Designing a minibinder against a protein tyrosine phosphatase

The starting design is a helical minibinder of 77 residues that sits against a loop-rich patch on a protein tyrosine phosphatase from Cyanophyceae. Every structure and binding outcome here comes from computation, not from experiment.

The target sequence, possibly one domain of the enzyme: MKQVLFLCTGNYYRSRFAENLFNHLAAQKGLDWQADSRGLALERGTNNIGAMSHYAVAALKERGIIILPEERFPKSAMEEDFQKFDLIIAVDESEHRPLMQERFLPWMDNIEYWLIDDIGETSPQQALGELEQKVLKLIEKLINN

The starting binder: SSDDELISKEEFEKFLADPEIREKFKMLFPGMTDEQMLRNFKESLKQNPNNAEKFQKVKQAPDKLEKAKEFFEAALQ

Modelled complex:
Amino acid sequence: MKQVLFLCTGNYYRSRFAENLFNHLAAQKGLDWQADSRGLALERGTNNIGAMSHYAVAALKERGIIILPEERFPKSAMEEDFQKFDLIIAVDESEHRPLMQERFLPWMDNIEYWLIDDIGETSPQQALGELEQKVLKLIEKLINN
Amino acid sequence: SSDDELISKEEFEKFLADPEIREKFKMLFPGMTDEQMLRNFKESLKQNPNNAEKFQKVKQAPDKLEKAKEFFEAALQ
């Protein structure tokens, strides 16, 4: 089973949505891949309360994916994570490339970056919609390989 | 215990007695019992020292119910 790692800043919102959506779609399509997620700077998640953003929980529910009350809390990325995943994707290059440079410099140019609008500038629903399309394209790519 | 330093069960119950605060908790922790909400809120504060510090200031404010409403509203944004 191959593994993809989704990164965002707080591991609270976008990377949790991507992880859960990917795993749901991969299971539906019999794709031998599994996703996990981590945050690059959990401490920058001002006002993050609970294990996962209620926007992400709602968006997953709309897609038939139920997050249980026992859902894990955000986890920080560690150096070891960059060595054990087959694919590593930071979901917003403009935000996450500087964090990679600051905290994980040896890996900054060895991961994939996506371009997703910051949630603070667009509605949460629009931002997750763009992320969903990226996840769908990734699934198609992995199926055809 | 160390978890009671963040928020005690009694303090939590006093906040939940306010209907507006209870509604904000229900939005943040959908589908959870009061016990599950307390446990998850304490864990959230343990993992985010900035939020723990902010909430400590809320608990110590003379107008703590109004400050709590602001705190949880910010979390919902």

Binder residues F29, F41, S44, N51, F71 and A75 gather around the target's loop residue I49, while the binder's N48, N50, N51 and K54 form hydrogen bonds with the stretch just before it. On binder helix 4, N40, E43 and Q47 lie against target F73. The binder's M32 meets target P69, and its last two residues reach target H54 and Y55. All mutations are in the binder, and each variant is made from and compared with the baseline, the best design so far.

What does F71R do to a helix 6 phenylalanine that rests on target I49? It is predicted to impair binding severely. The variant has no reliable placement on the target, plausibly because a charged arginine is costly to bury beside an isoleucine.

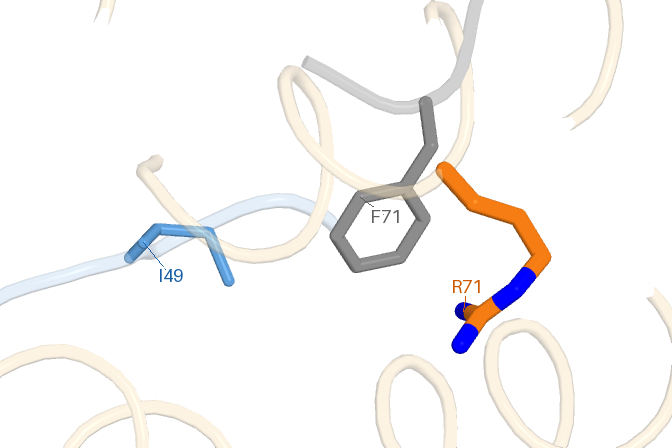
F71R is overlaid on the baseline pose near target I49, with the old side chain gray, the new one orange and the target blue. Dashes in these pictures mark polar contacts in a single prediction; the discussion ignores those that don't recur across predictions.

How does N51L fare, replacing a helix 5 asparagine that touches target N47 and I49 and hydrogen-bonds to the target backbone at N47 and N48? The predicted gain is large, and this variant becomes the baseline. Leucine gives up those hydrogen bonds and lies against target T46 and I49. The binder's L28 and F72 also reach I49, while its S44 loses that contact. A more complete nonpolar enclosure probably outweighs the lost bonds.

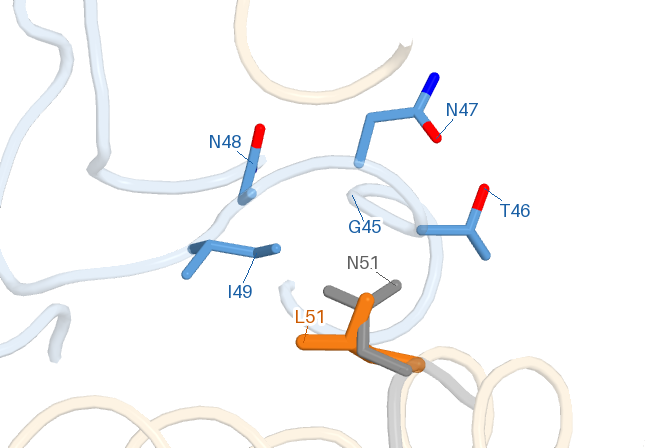
N51L is shown with the target loop from G45 to I49.

Binder S44 hydrogen-bonds to the backbone of target G50, and the backbone of binder Q77 bonds to target Y55, so what follows from S44M/Q77M? A much weaker binder is expected. No dependable bound arrangement emerges. Methionine may be too long for the serine's place and cannot replace its hydroxyl, but either mutation could be responsible.

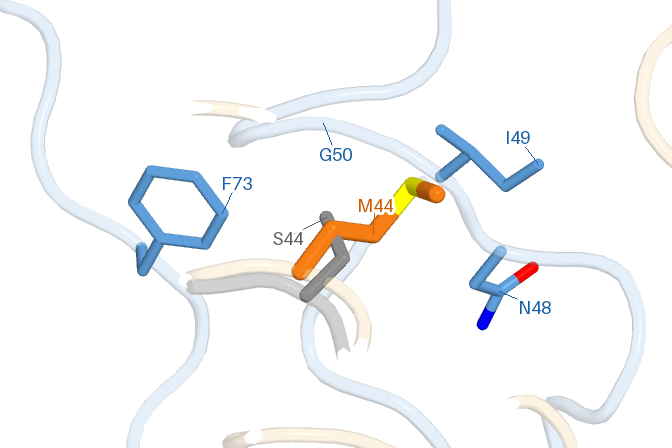
S44M is overlaid on the baseline pose beside target N48, I49, G50 and F73.

What of E43V/L51Q, which changes a glutamate lying on target F73 and the leucine against target T46 and I49? It is far inferior by the score. Valine still touches F73, while glutamine hydrogen-bonds to the target backbone at T46, N47 and N48 but leaves I49. This fits a preference for nonpolar packing at binder position 51, although the valine may share the blame.

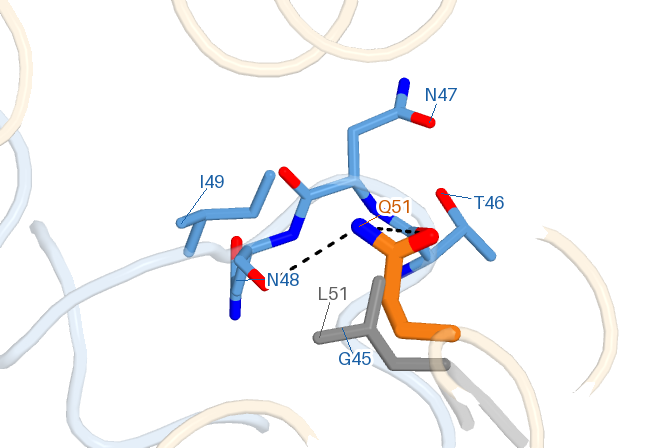
L51Q appears beside target residues G45 through I49.

Does Q77Y matter, given that the binder's terminal glutamine bonds to target Y55 through its backbone? It brings a predicted loss. The tyrosine only grazes Y55 and the hydrogen bond is gone, so the ring may shift the chain end without finding useful packing of its own.

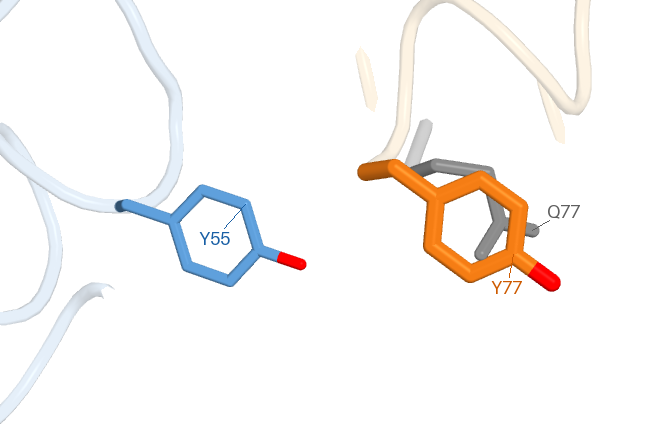
Q77Y is drawn next to target Y55.

What happens with F29R/Q47D, where the binder's loop phenylalanine covers target I49 and G50 and its glutamine leans on target F73? Predicted binding falls sharply, and the model cannot place the binder with confidence. Both mutations bring charge to largely nonpolar surfaces, a likely cost that cannot be divided between them.

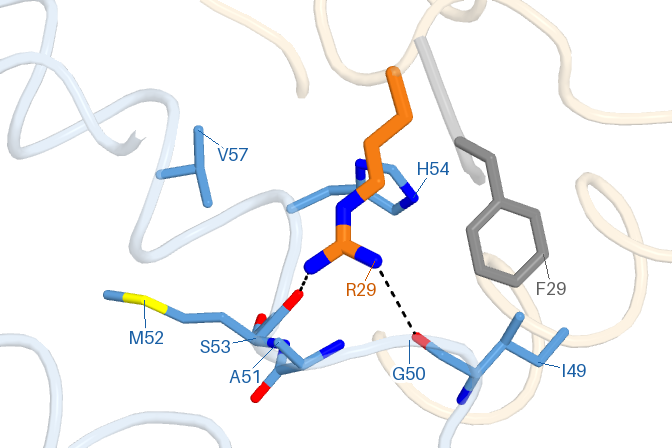
F29R is shown with target I49 through H54, and V57.

Binder L51 touches target T46 and I49, and binder F71 also touches I49; how does L51Y/F71M compare? This variant is inferior by the score. Tyrosine keeps the I49 contact, but methionine finds no steady partner, and the binder's N48, N50 and K54 each lose a hydrogen bond. The bulkier ring may be nudging that polar edge out of position, though the pair does not isolate its effect.

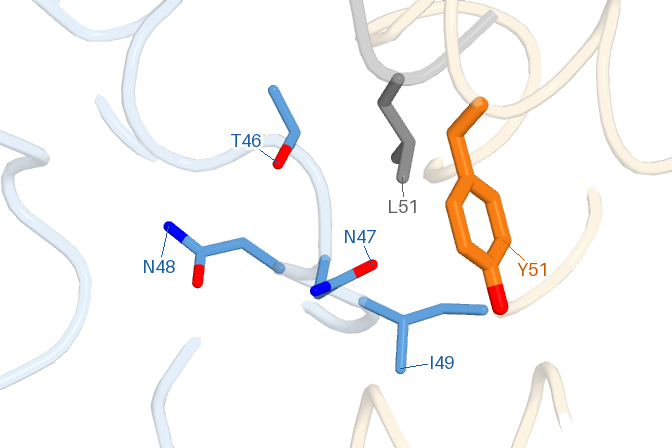
L51Y is seen against target T46, N47, N48 and I49.

What comes of F71Y, which adds a hydroxyl to a ring resting on target I49? Predicted binding is essentially unchanged, and the baseline keeps F71. Tyrosine still lies on I49, suggesting that a polar tip is tolerated as long as the aromatic ring remains.

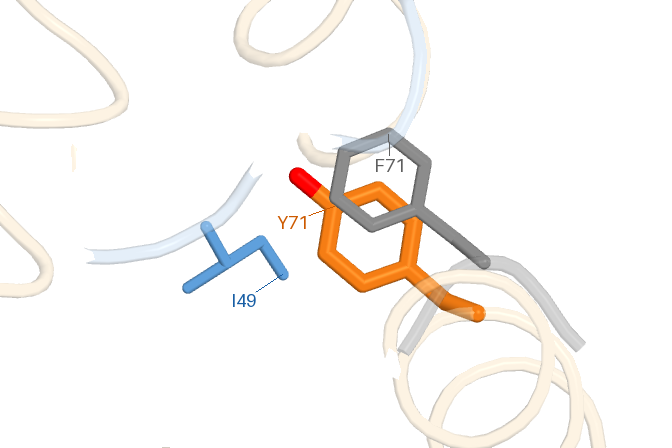
F71Y is pictured beside target I49.

How does L51Y behave alone, in place of the leucine that meets target T46 and I49? The predicted loss is large, and no trustworthy complex results. The ring is probably a poor fit for a space that suits leucine. The loss was smaller with F71M alongside, perhaps because flexible methionine leaves more room, but the contacts do not establish this.

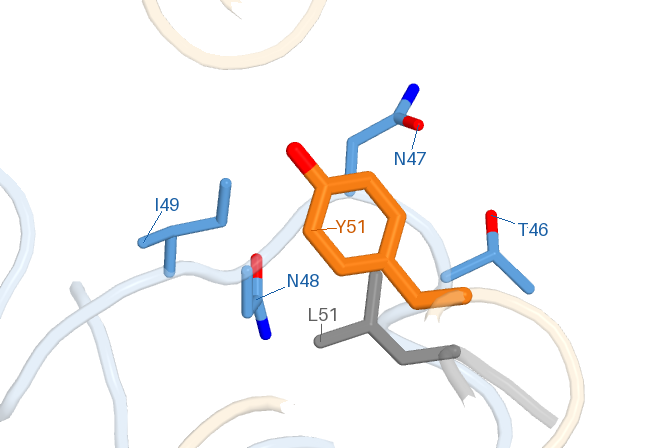
The single mutation L51Y is shown with target T46 through I49.

And F72Y, on the neighboring helix 6 phenylalanine that also contacts target I49? It is about level by the score and is not carried forward. The new ring preserves the I49 contact, so the hydroxyl appears to add little and cost little.

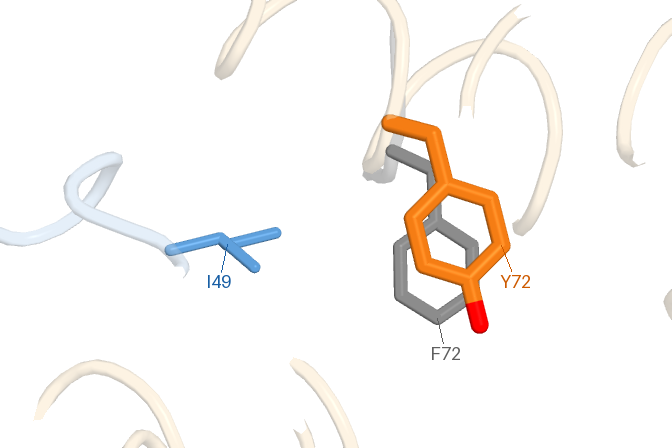
F72Y is drawn with target I49.

What is the effect of F29Y/A75L, altering the ring over target I49 and G50 together with an alanine against I49? The pair is predicted to impair binding greatly, leaving the binder's position uncertain. Leucine may overfill the alanine's space, or the added hydroxyl may sit badly; this variant cannot separate the two.

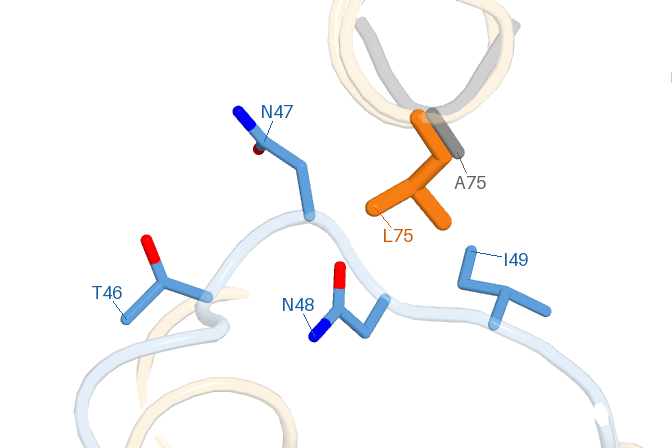
A75L is overlaid on the baseline pose near target T46 through I49.

Binder L28 reaches target I49 from helix 3, so how does L28A turn out? It is expected to be a far weaker binder. Alanine scarcely reaches I49, and the binder's L51 loses its contact with target T46. The short side chain likely leaves a gap in the nonpolar wall around the isoleucine.

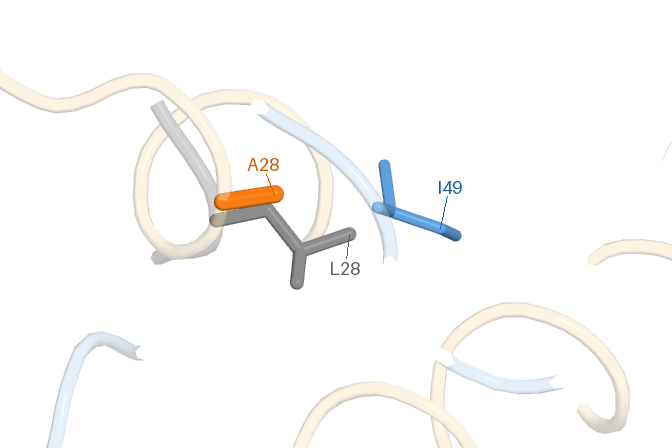
L28A appears next to target I49.

What about M32I/N50S, where methionine lies on target P69 and asparagine touches target E43 and hydrogen-bonds to its backbone? The result is a predicted loss. Isoleucine still meets P69, whereas serine only brushes target E43 and T46. Serine's shorter reach is a plausible cause, though an effect of the isoleucine cannot be excluded.

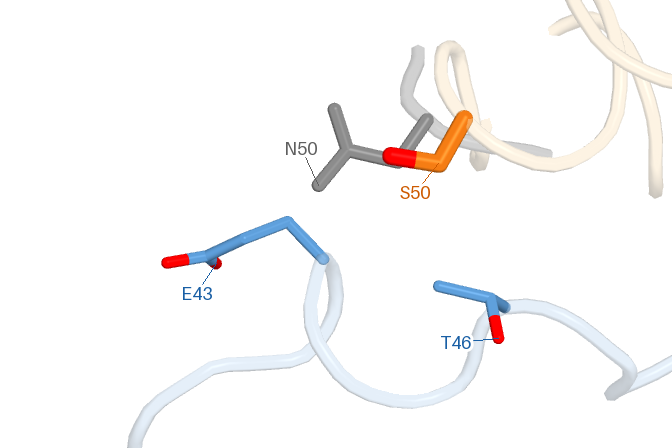
N50S is shown near target E43 and T46.

Where does A75Y lead, putting a ring in place of the helix 6 alanine that rests on target I49? It brings a large predicted loss. Tyrosine touches target N47 as well as I49, and binder S44 regains its I49 contact. However, binder F41 comes away from I49, and the binder's N48 and N50 lose their hydrogen bonds to the target backbone at L42 and E43. The ring probably needs more room than this position offers and displaces other parts of the interface.

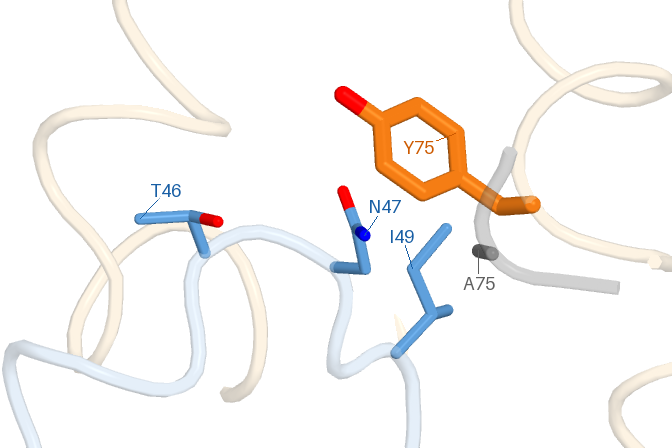
A75Y is seen beside target T46, N47 and I49.

How does N50K compare, changing the helix 5 asparagine that touches target E43 and bonds to its backbone? It is predicted to improve binding and joins N51L in the baseline. Lysine lies against target T46, binder K54 gains a hydrogen bond to T46, and binder Q36 meets target P69. The long side chain probably offers useful packing. Its charge might also suit the nearby target E43, but no salt bridge is seen.

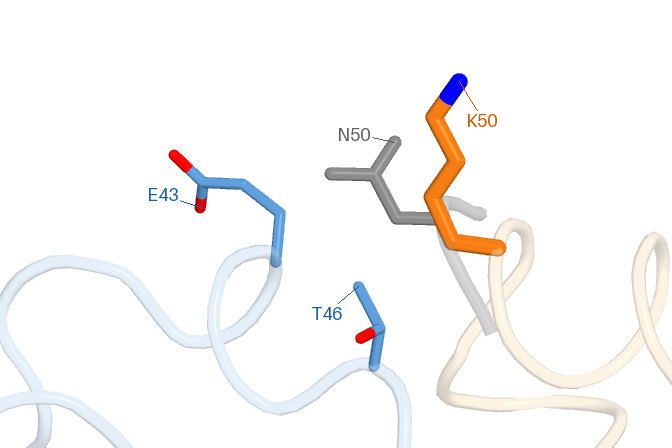
N50K is pictured with target E43 and T46.

What does A75I do where a lone methyl group meets target I49? By the score it is far inferior. Isoleucine touches target N47 as well as I49, but the binder's F72 loses I49, its L51 loses N47 and its K54 loses a hydrogen bond to T46. As with tyrosine, extra bulk here seems to push neighboring side chains off the target.

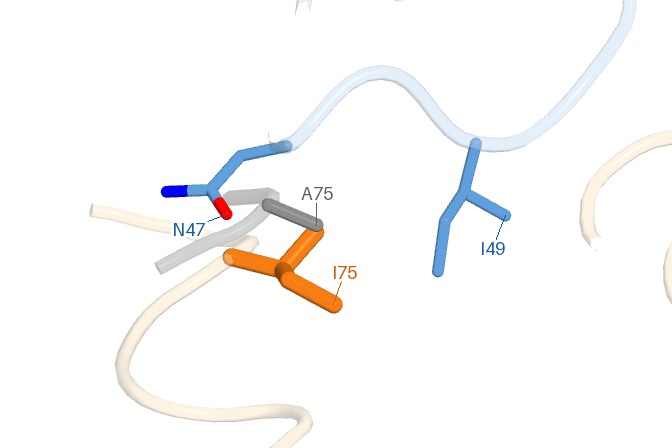
A75I is drawn beside target N47 and I49.

Binder F29 covers target I49 and G50, and binder F72 also meets I49; what results from F29L/F72L? A stronger binder is expected, and both mutations enter the baseline. L29 keeps its hold on I49 but not G50, while L72 makes only glancing contact. The contacts do not explain the gain. Smaller side chains may let the pocket settle more comfortably, but neither mutation can be credited alone.

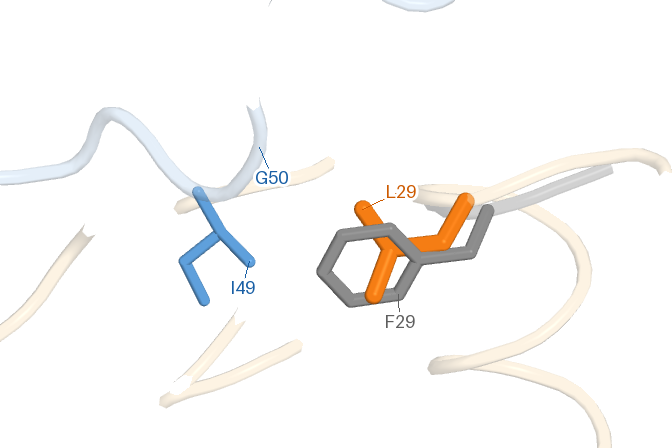
F29L is shown with target I49 and G50.

Does reversing a charge with E43K matter, where the binder's glutamate lies along target F73? Predicted binding stays much the same, and the baseline keeps glutamate. Lysine also rests on F73, although binder L28 loses target I49 and binder Q47 loses F73. The ring probably meets the carbon portion of either side chain, making the sign of the charge unimportant.

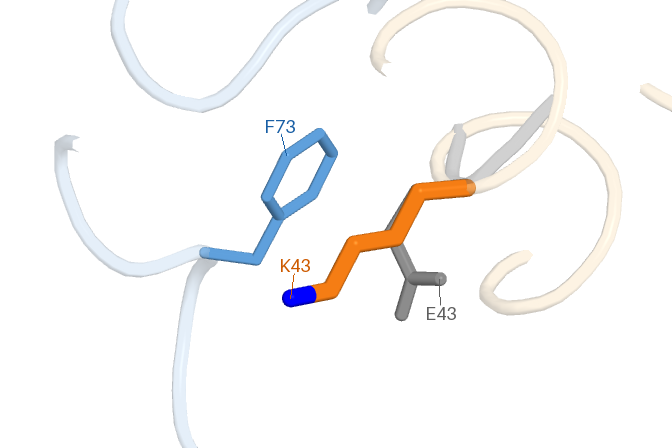
E43K appears beside target F73.

What follows from K54L, replacing a helix 5 lysine that hydrogen-bonds to target T46 and N47? There is no appreciable change by the score, and lysine stays. Leucine hardly reaches either residue. The lost bonds may have been worth little overall, as is common where water competes for the same partners.

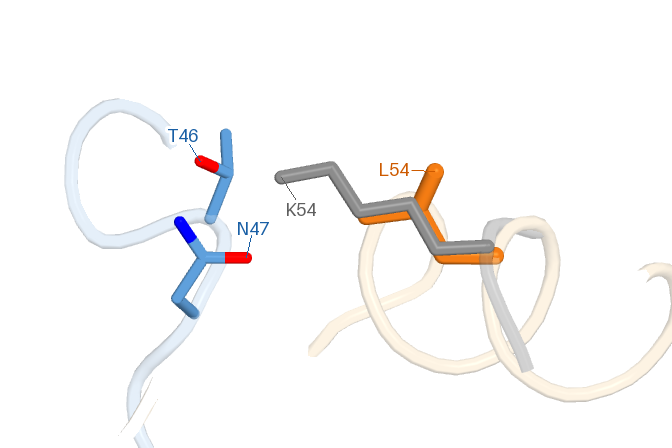
K54L is drawn near target T46 and N47.

The best design overall is F29L/N50K/N51L/F72L, which has a confidently modelled interface and is predicted to bind far better than the start.

Its sequence: SSDDELISKEEFEKFLADPEIREKFKMLLPGMTDEQMLRNFKESLKQNPKLAEKFQKVKQAPDKLEKAKEFLEAALQ

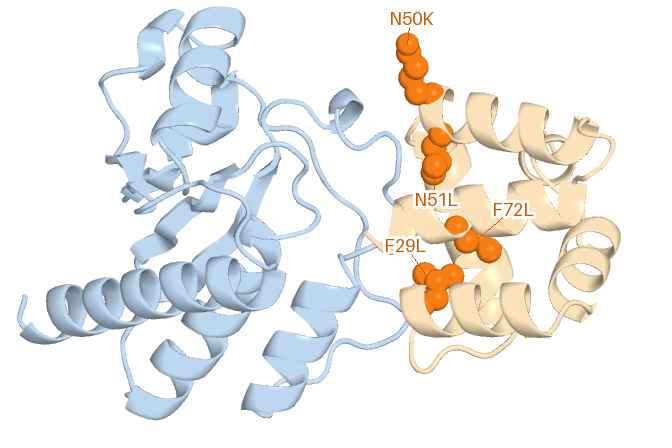
The whole final complex shows the target in pale blue and the binder in pale orange, with side chains that differ from the start as orange spheres.

The predictions favor a closely fitted nonpolar pocket around target I49, built from binder positions 28, 29, 41, 51, 71 and 75. Leucine at 51 gives the clearest gain, even at the cost of hydrogen bonds. Position 28 needs more reach than alanine provides, 71 accepts phenylalanine or tyrosine, and 75 does best as alanine. Leucines at 29 and 72 are favored as a pair, while F41 is untested.

Around that pocket, the predictions favor lysine at binder position 50 against target T46, with serine kept at 44 and glutamine at 77. Binder helix 4 covers target F73 and accepts either charge at position 43, and position 54 can do without its hydrogen bonds. The things to avoid are charge beside target I49, a polar or aromatic side chain at binder position 51, and added bulk at 75.